# Side-chain changes in an antibody Fv against an Arthrobacter metalloprotease

Target, a metalloprotease from Arthrobacter: MKLIIFRGGGFAGMVARTELDAKSLPRDDAKTFASEIARANLRDEPPPVPEKSWPDAQHYELCLEESGPTLNVRYSEESLPEDVRLLMAWVDGRPERVESIGP

Starting Fv, with VH and VL each numbered sequentially: VH: EVQLVQSGAEVKKPGESLKISCKGSGYTSTNYWVGWVRQMPGKGLEWMGIIFFGFGLARYSPSFQGQVTISADKSITTAYLQWSSLKASDTAMYYCARGSGESGRAYAYWGQGTLVTVSS VL: DIVMTQTPLSSPVTLGQPASISCRSSQSLVNSNGNNVLSWLQQRPGQPPRLLIYKASDRASGVPDRFSGSGAGTDFTLKISRVEAEDVGVYYCMQSLQGPATFGGGTKVEIK

Backbone model:
């Protein structure tokens, strides 16, 4: 189980990438990770994106890799569900996460 | 309400080091980007590079790669532009600019500029 | 790098008359969402740049409606319907579709 978070809204097509692999976590933290992912309901259809947004507007894409097909879901900052925000905050607090920026 | 306040003008000699700052206010999120733009005297605008505050990671235009260092201290919402050894050709106005992920505006917020003069 | 070409270099204009500035990009500025990632900046004398127009035609907050942007793909235009004294300055087009972000050479608008 691996979660990848893409954060856009940068200049010139730049995105910020956070990756967390459950295999890098202590056993109890891996269980918490799975629980946070389940609570986020990433298979639900994301809320509608506002009609007018900037080309570099902040947006998020979450990619969940597990034993089945990879799940990809996009959110705008303005419609980001609270449980998805909490999942991202939990991942951002982990020292085991990998962070990078690029095109 | 978003504001970017840059450090004051600098007069330096070739070979000296320099670090100028861009302090943000009016927001609390670290999920944003700050870019640096150079304007040489009488010339247009040039993009130098960008930093993501949440990670403290920077990327540079090829023309500026290895010439400057872009960094951030997110605890005080401040970005920095730094030279280890200034050249006379670094004489320019330097602007910081923020793309607002919260408002969705590319380069919507600009600092007032920092004039750097490098002369012997 | 995407090259941005502005014309004219200088646009002397009588107060109250229109001004028109052209910007051409070396390649299309349309992103995967169909938006033109083209902005117009105003730089008044002695001041930092200010965002006027984004997405080719959308006015930034606080920008008077006498400023309008149009165009698509590679050809873009900024119009000022009635030039006022405060509109004196240099106008830049800018693409932020891909790195490095690049600017046009600028167009100086001045009152004659």

All structures and outcomes here are computed predictions, judged at the interface rather than measured.

## Step 1: VL Gly99Leu

Would this variant be a stronger or a weaker candidate for binding?

Result: Stronger, the prediction suggests, and it becomes the incumbent, the best design so far. Glycine's backbone hydrogen bond with target Ala12 gives way to leucine's nonpolar contacts with target Phe11, Ala12 and Met14. Covering this hydrophobic loop probably helps, although the pose also shifts.

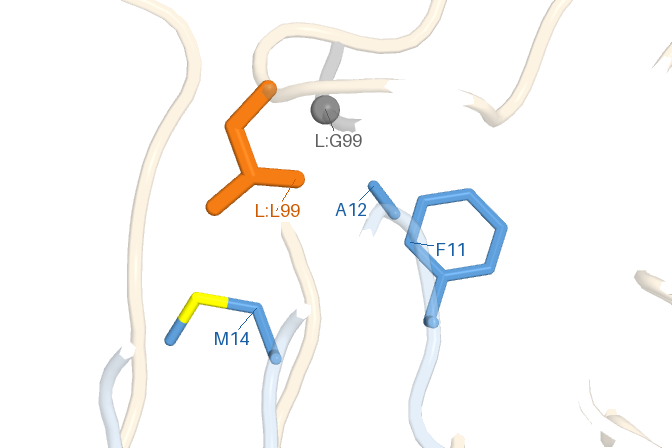
VL Gly99Leu, with the old side chain gray, the new one orange, and target Phe11, Ala12 and Met14 blue. In every panel, a dashed line is a polar contact in that particular model; the text follows the consensus of the predictions, so the two can differ.

## Step 2: VH Phe52Trp and VL Ser96Phe

Would these changes help or hurt the interaction?

Result: Hurt badly, by prediction, so the incumbent stays. VH Trp52 retains target Arg7 and Ala16 and adds Gly8 and Ile101. VL Phe96 meets target Phe11 and Ala12 as serine did. The contacts do not explain the drop, though either larger side chain might crowd the interface.

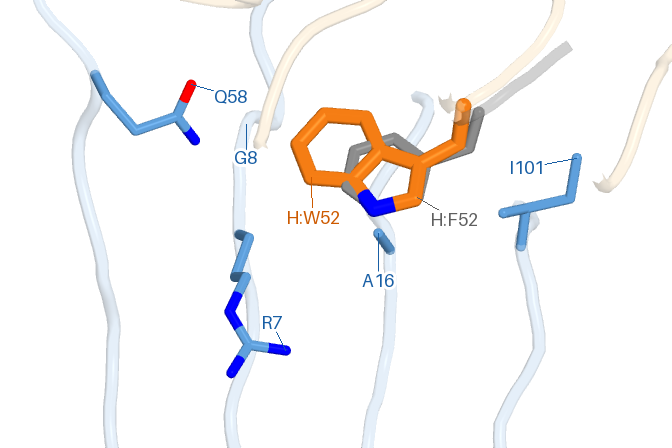
VH Phe52Trp with target Arg7, Gly8, Ala16 and Ile101.

## Step 3: VH Phe53Leu and Ala106Gly

Is this variant a weaker or stronger partner?

Result: Stronger, as modelled, and both changes carry forward. Neither residue at VH 53 steadily touches the target. Removing the methyl group at VH 106 loosens contact with target Phe11, while VH Gly101 gains a backbone hydrogen bond with target Asp56. Glycine may let CDR-H3 settle better, but its effect is not isolated.

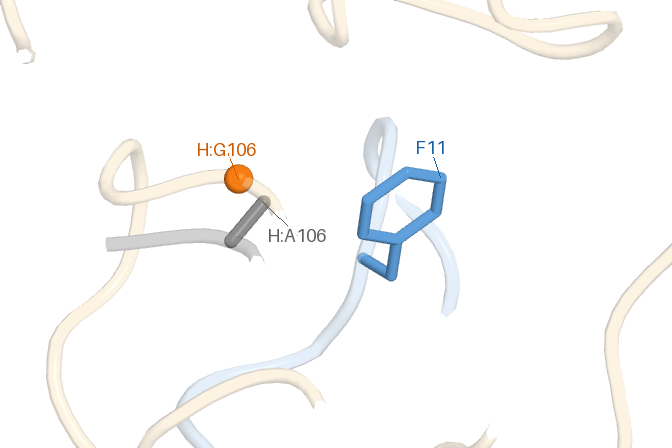
VH Ala106Gly with target Phe11.

## Step 4: VH Tyr32Phe, Arg59Gly, Arg98Phe and Arg105Tyr

How do these changes alter recognition of the target?

Result: Predicted recognition worsens, and the incumbent stands. Target Asp56 loses its salt bridge with VH Arg98 and the hydrogen bond from VH Tyr32 to its backbone. VH 59 loses its bond to target Ile101, VH 105 leaves target Pro55, and the pose shifts. The lost polar contacts are a plausible cause.

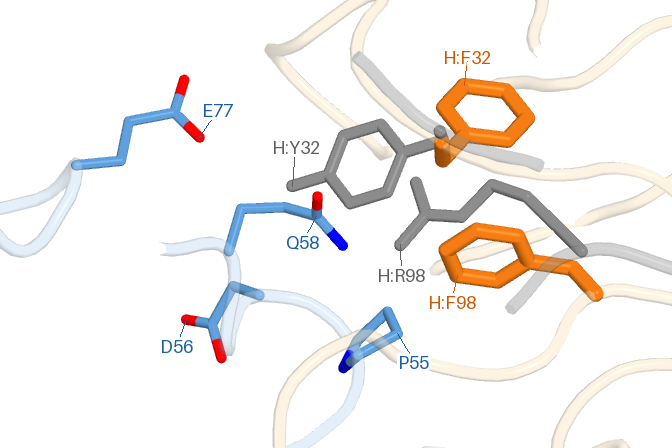
VH Tyr32Phe and Arg98Phe with target Pro55, Asp56, Gln58 and Glu77.

## Step 5: VH Tyr32Pro, Arg59Tyr, Tyr109Phe and VL Leu97Ile

If the incumbent acquires these changes, which way would binding move?

Result: Sharply downward, by prediction, so none is kept. VH Pro32 abandons target Asp56, and VH Tyr59 trades a hydrogen bond to target Ile101 for contact with Met14. VH Phe109 adds target Pro55, while VL 97 stays peripheral. VH Asn31 also loses its bonds to target Arg7 and Tyr60, suggesting that proline distorts CDR-H1.

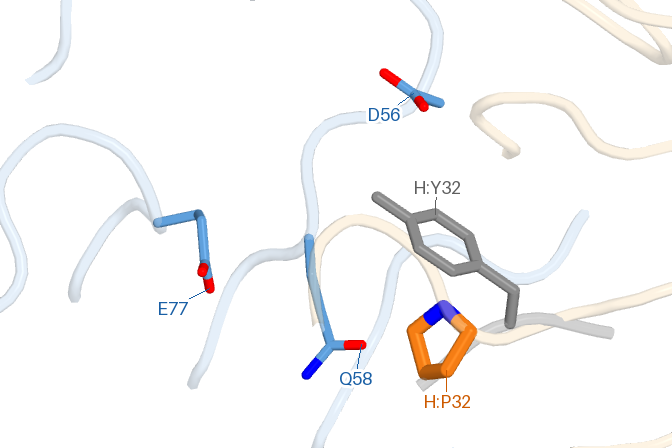
VH Tyr32Pro with target Asp56, Gln58 and Glu77.

## Step 6: VH Trp33Phe and VL Leu99Gly

Would this pair make a stronger or a weaker candidate?

Result: Neither; it is computed to be about equivalent, and the incumbent remains. The smaller VH ring keeps tryptophan's partners except target Val15. VL Gly99 gives up leucine's packing, but it and VL Leu97 form backbone hydrogen bonds with target Ala12 and Gly13 respectively. Gains and losses may cancel.

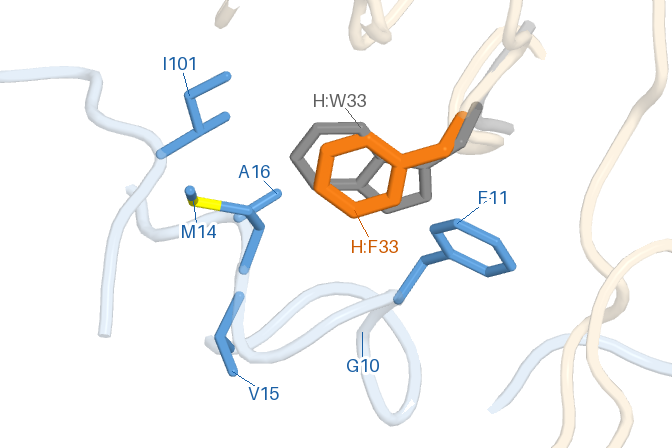
VH Trp33Phe with target Phe11, Met14, Val15, Ala16 and Ile101.

## Step 7: VH Gly106Arg and Tyr107Met

Would these replacements help or hurt?

Result: Hurt, in the prediction, and both are dropped. VH Arg106 reaches target Pro55, and VH Met107 takes over tyrosine's contact with target Phe11. However, VH Tyr32 loses target Asp56 and VH Trp33 loses target Phe11, so the altered loop may displace its neighbours.

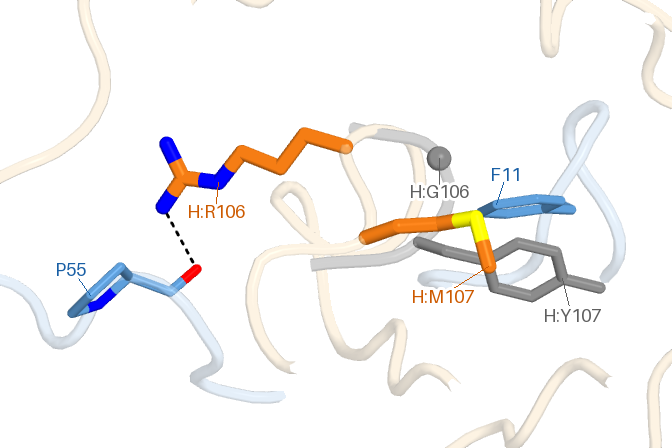
VH Gly106Arg and Tyr107Met with target Phe11 and Pro55.

## Step 8: VH Ser103Arg

Is the arginine variant a weaker or stronger partner?

Result: Apparently neither, as modelled, so serine stays. Both residues lie against target Gly9, and the added charge finds no partner. The bond between VH Gly101 and target Asp56 disappears without evident cost.

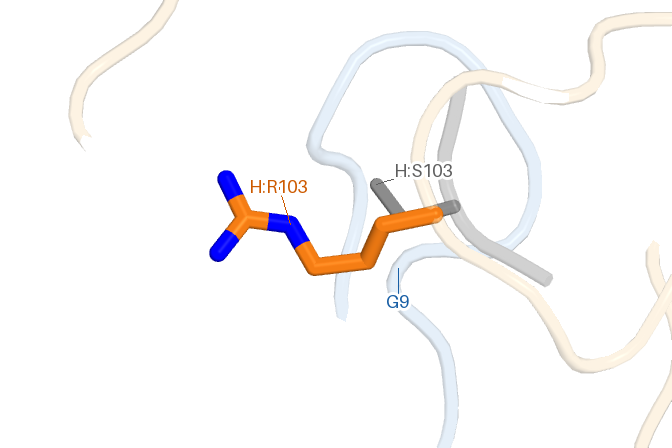
VH Ser103Arg with target Gly9.

## Step 9: VH Arg98Tyr and Tyr107Ser, VL Ser96Gly and Ala101Gly

How does this set alter recognition?

Result: Computed recognition worsens, and the incumbent holds. VH Tyr98 cannot replace arginine's salt bridge with target Asp56. The other changes all withdraw side-chain contact from target Phe11, although VL Gly96 keeps its backbone bond with target Ala12. Both the missing charge and the loosened pocket may contribute.

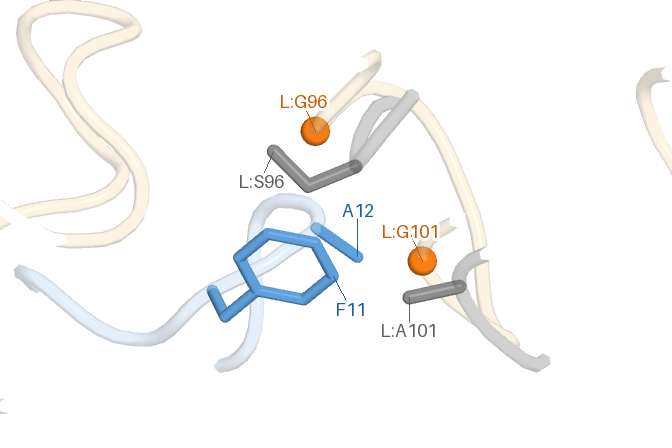
VL Ser96Gly and Ala101Gly with target Phe11 and Ala12.

## Step 10: VH Leu57Val and Arg59Met

With these changes in the incumbent, where would binding go?

Result: Downward, the modelling suggests, so neither is kept. The shorter VH Val57 holds target Ile101 but loses Ser100. VH Met59 touches target Met14 and Ile101 but lacks arginine's hydrogen bond to the latter's backbone. Reach and hydrogen bonding may both matter along this strand.

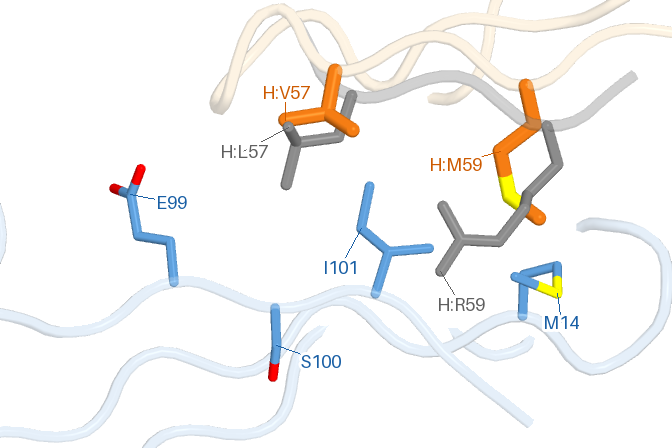
VH Leu57Val and Arg59Met with target Met14, Ser100 and Ile101.

## Step 11: VH Phe55Trp

Would tryptophan make a stronger or a weaker candidate?

Result: Far weaker, by prediction, so phenylalanine stays. Tryptophan retains target Ala16, Arg17, Glu99 and Ser100, adding contact with Ile101 and a hydrogen bond to Glu99. Elsewhere, VH Asn31 and Gly101 lose their bonds to target Arg7 and Asp56. Step 6 tolerates those same losses, so the contacts leave the drop unexplained; the ring may be too bulky.

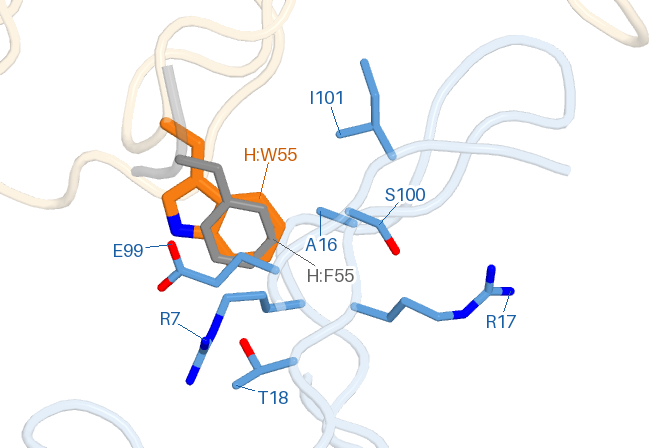
VH Phe55Trp with target Ala16, Arg17, Glu99, Ser100 and Ile101.

## Step 12: VH Asn31Asp and Tyr107Phe, VL Leu99Gly and Ala101Ile

Would this combination help or hurt the interaction?

Result: Help, as computed, and it becomes the incumbent. VH Asp31 keeps asparagine's hydrogen bonds to target Gln58 and Tyr60 and forms a salt bridge with Arg7. VH Phe107 stays against target Phe11, while VL Ile101 extends alanine's contact from target Phe11 to Ala12. Leucine's packing at VL 99 gives way to backbone bonds from VL Gly99 and Leu97 to target Ala12 and Gly13. Charge pairing and fuller packing at VL 101 may both help, but no change is isolated.

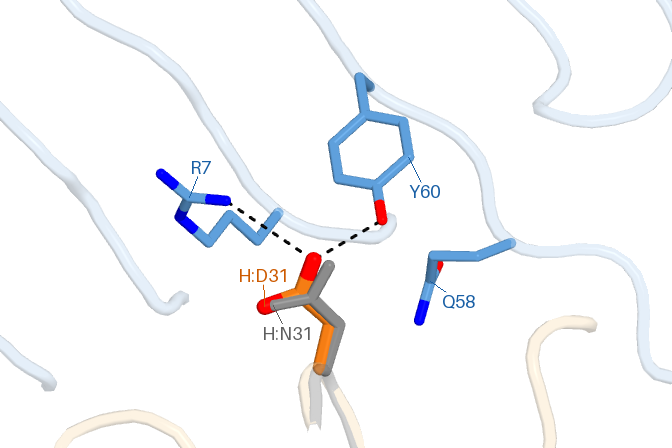
VH Asn31Asp with target Arg7, Gln58 and Tyr60.

## Step 13: VH Gly99Ala and Arg105Ser

Is this variant a weaker or stronger partner for the target?

Result: Neither, in the prediction, and the incumbent stays. VH Ala99 rests against target Phe11, which glycine only grazes, while VH Ser105 loses arginine's contact with target Pro55. The effects may be small or offsetting.

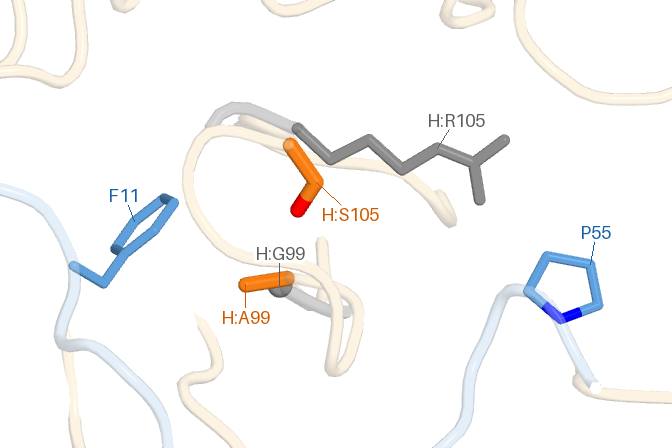
VH Gly99Ala and Arg105Ser with target Phe11 and Pro55.

## Step 14: VH Trp33Phe and Gly106Ala

How does this pair alter recognition?

Result: Modelled recognition worsens, so both are dropped. VH Phe33 exchanges target Ala16 for Val15, and VH Ala106, like glycine, only brushes target Phe11. VH Phe55 loses target Arg7. Steps 3 and 6 cast suspicion on alanine, but their accompanying changes prevent a firm assignment.

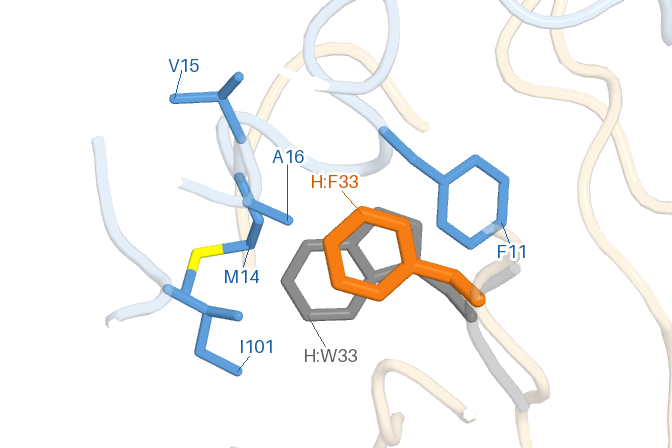
VH Trp33Phe with target Phe11, Met14, Val15, Ala16 and Ile101.

## Step 15: VH Gly99Asp

If the incumbent acquires this aspartate, which way would binding move?

Result: Probably nowhere; predicted binding stays flat, and glycine is kept. Aspartate leans on target Phe11, where glycine only skims it and Asp56, but forms no salt bridge. With step 13, this suggests some spare room at VH 99.

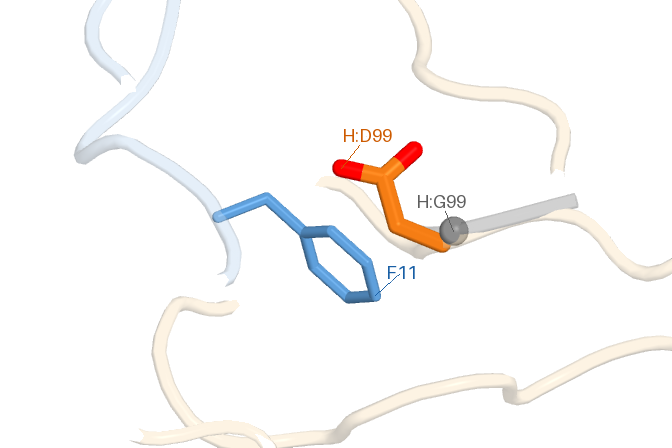
VH Gly99Asp with target Phe11.

## What the predictions favor

The best design comes from step 12 and is predicted to be far better than the start. It carries VH Asn31Asp, Phe53Leu, Ala106Gly and Tyr107Phe, plus VL Ala101Ile.

Its sequence: VH: EVQLVQSGAEVKKPGESLKISCKGSGYTSTDYWVGWVRQMPGKGLEWMGIIFLGFGLARYSPSFQGQVTISADKSITTAYLQWSSLKASDTAMYYCARGSGESGRGFAYWGQGTLVTVSS VL: DIVMTQTPLSSPVTLGQPASISCRSSQSLVNSNGNNVLSWLQQRPGQPPRLLIYKASDRASGVPDRFSGSGAGTDFTLKISRVEAEDVGVYYCMQSLQGPITFGGGTKVEIK

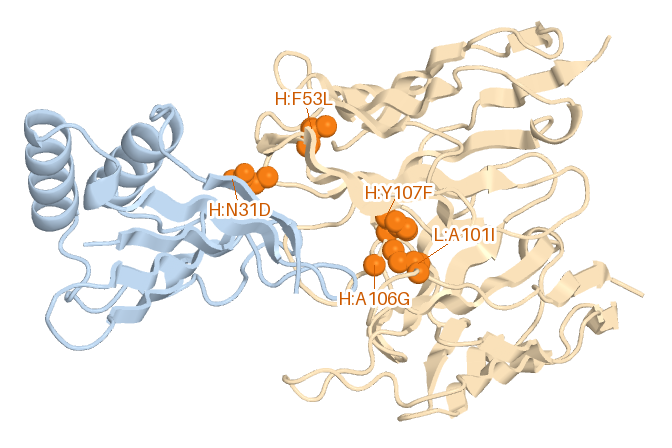
The final complex, with the target pale blue, the binder pale orange and side chains that differ from the start as orange spheres.

The predictions favor a hydrophobic enclosure for target Phe11, built from aromatic VH Trp33 and Phe107 and aliphatic VH Ile50 and VL Ile101. Beside it, the backbones of VL Ser96, Leu97 and Gly99 bond with target Ala12 and Gly13, although leucine at VL 99 offers a packing alternative. Across the target's strands, they favor phenylalanine at VH 52 and 55, leucine at VH 57 and arginine at VH 59.

They also favor complementary charges, with VH Asp31 facing target Arg7 and VH Arg98 facing target Asp56, whose backbone bonds with VH Tyr32. Glycine appears to suit VH 106, while VH 99 and 103 tolerate the replacements tried.

The clearest thing to avoid is tryptophan at VH 55. Combined changes also argue against enlarging VH 52 and VL 96 together, stripping side chains from around target Phe11, and removing the polar groups of VH Tyr32, Arg59 and Arg98.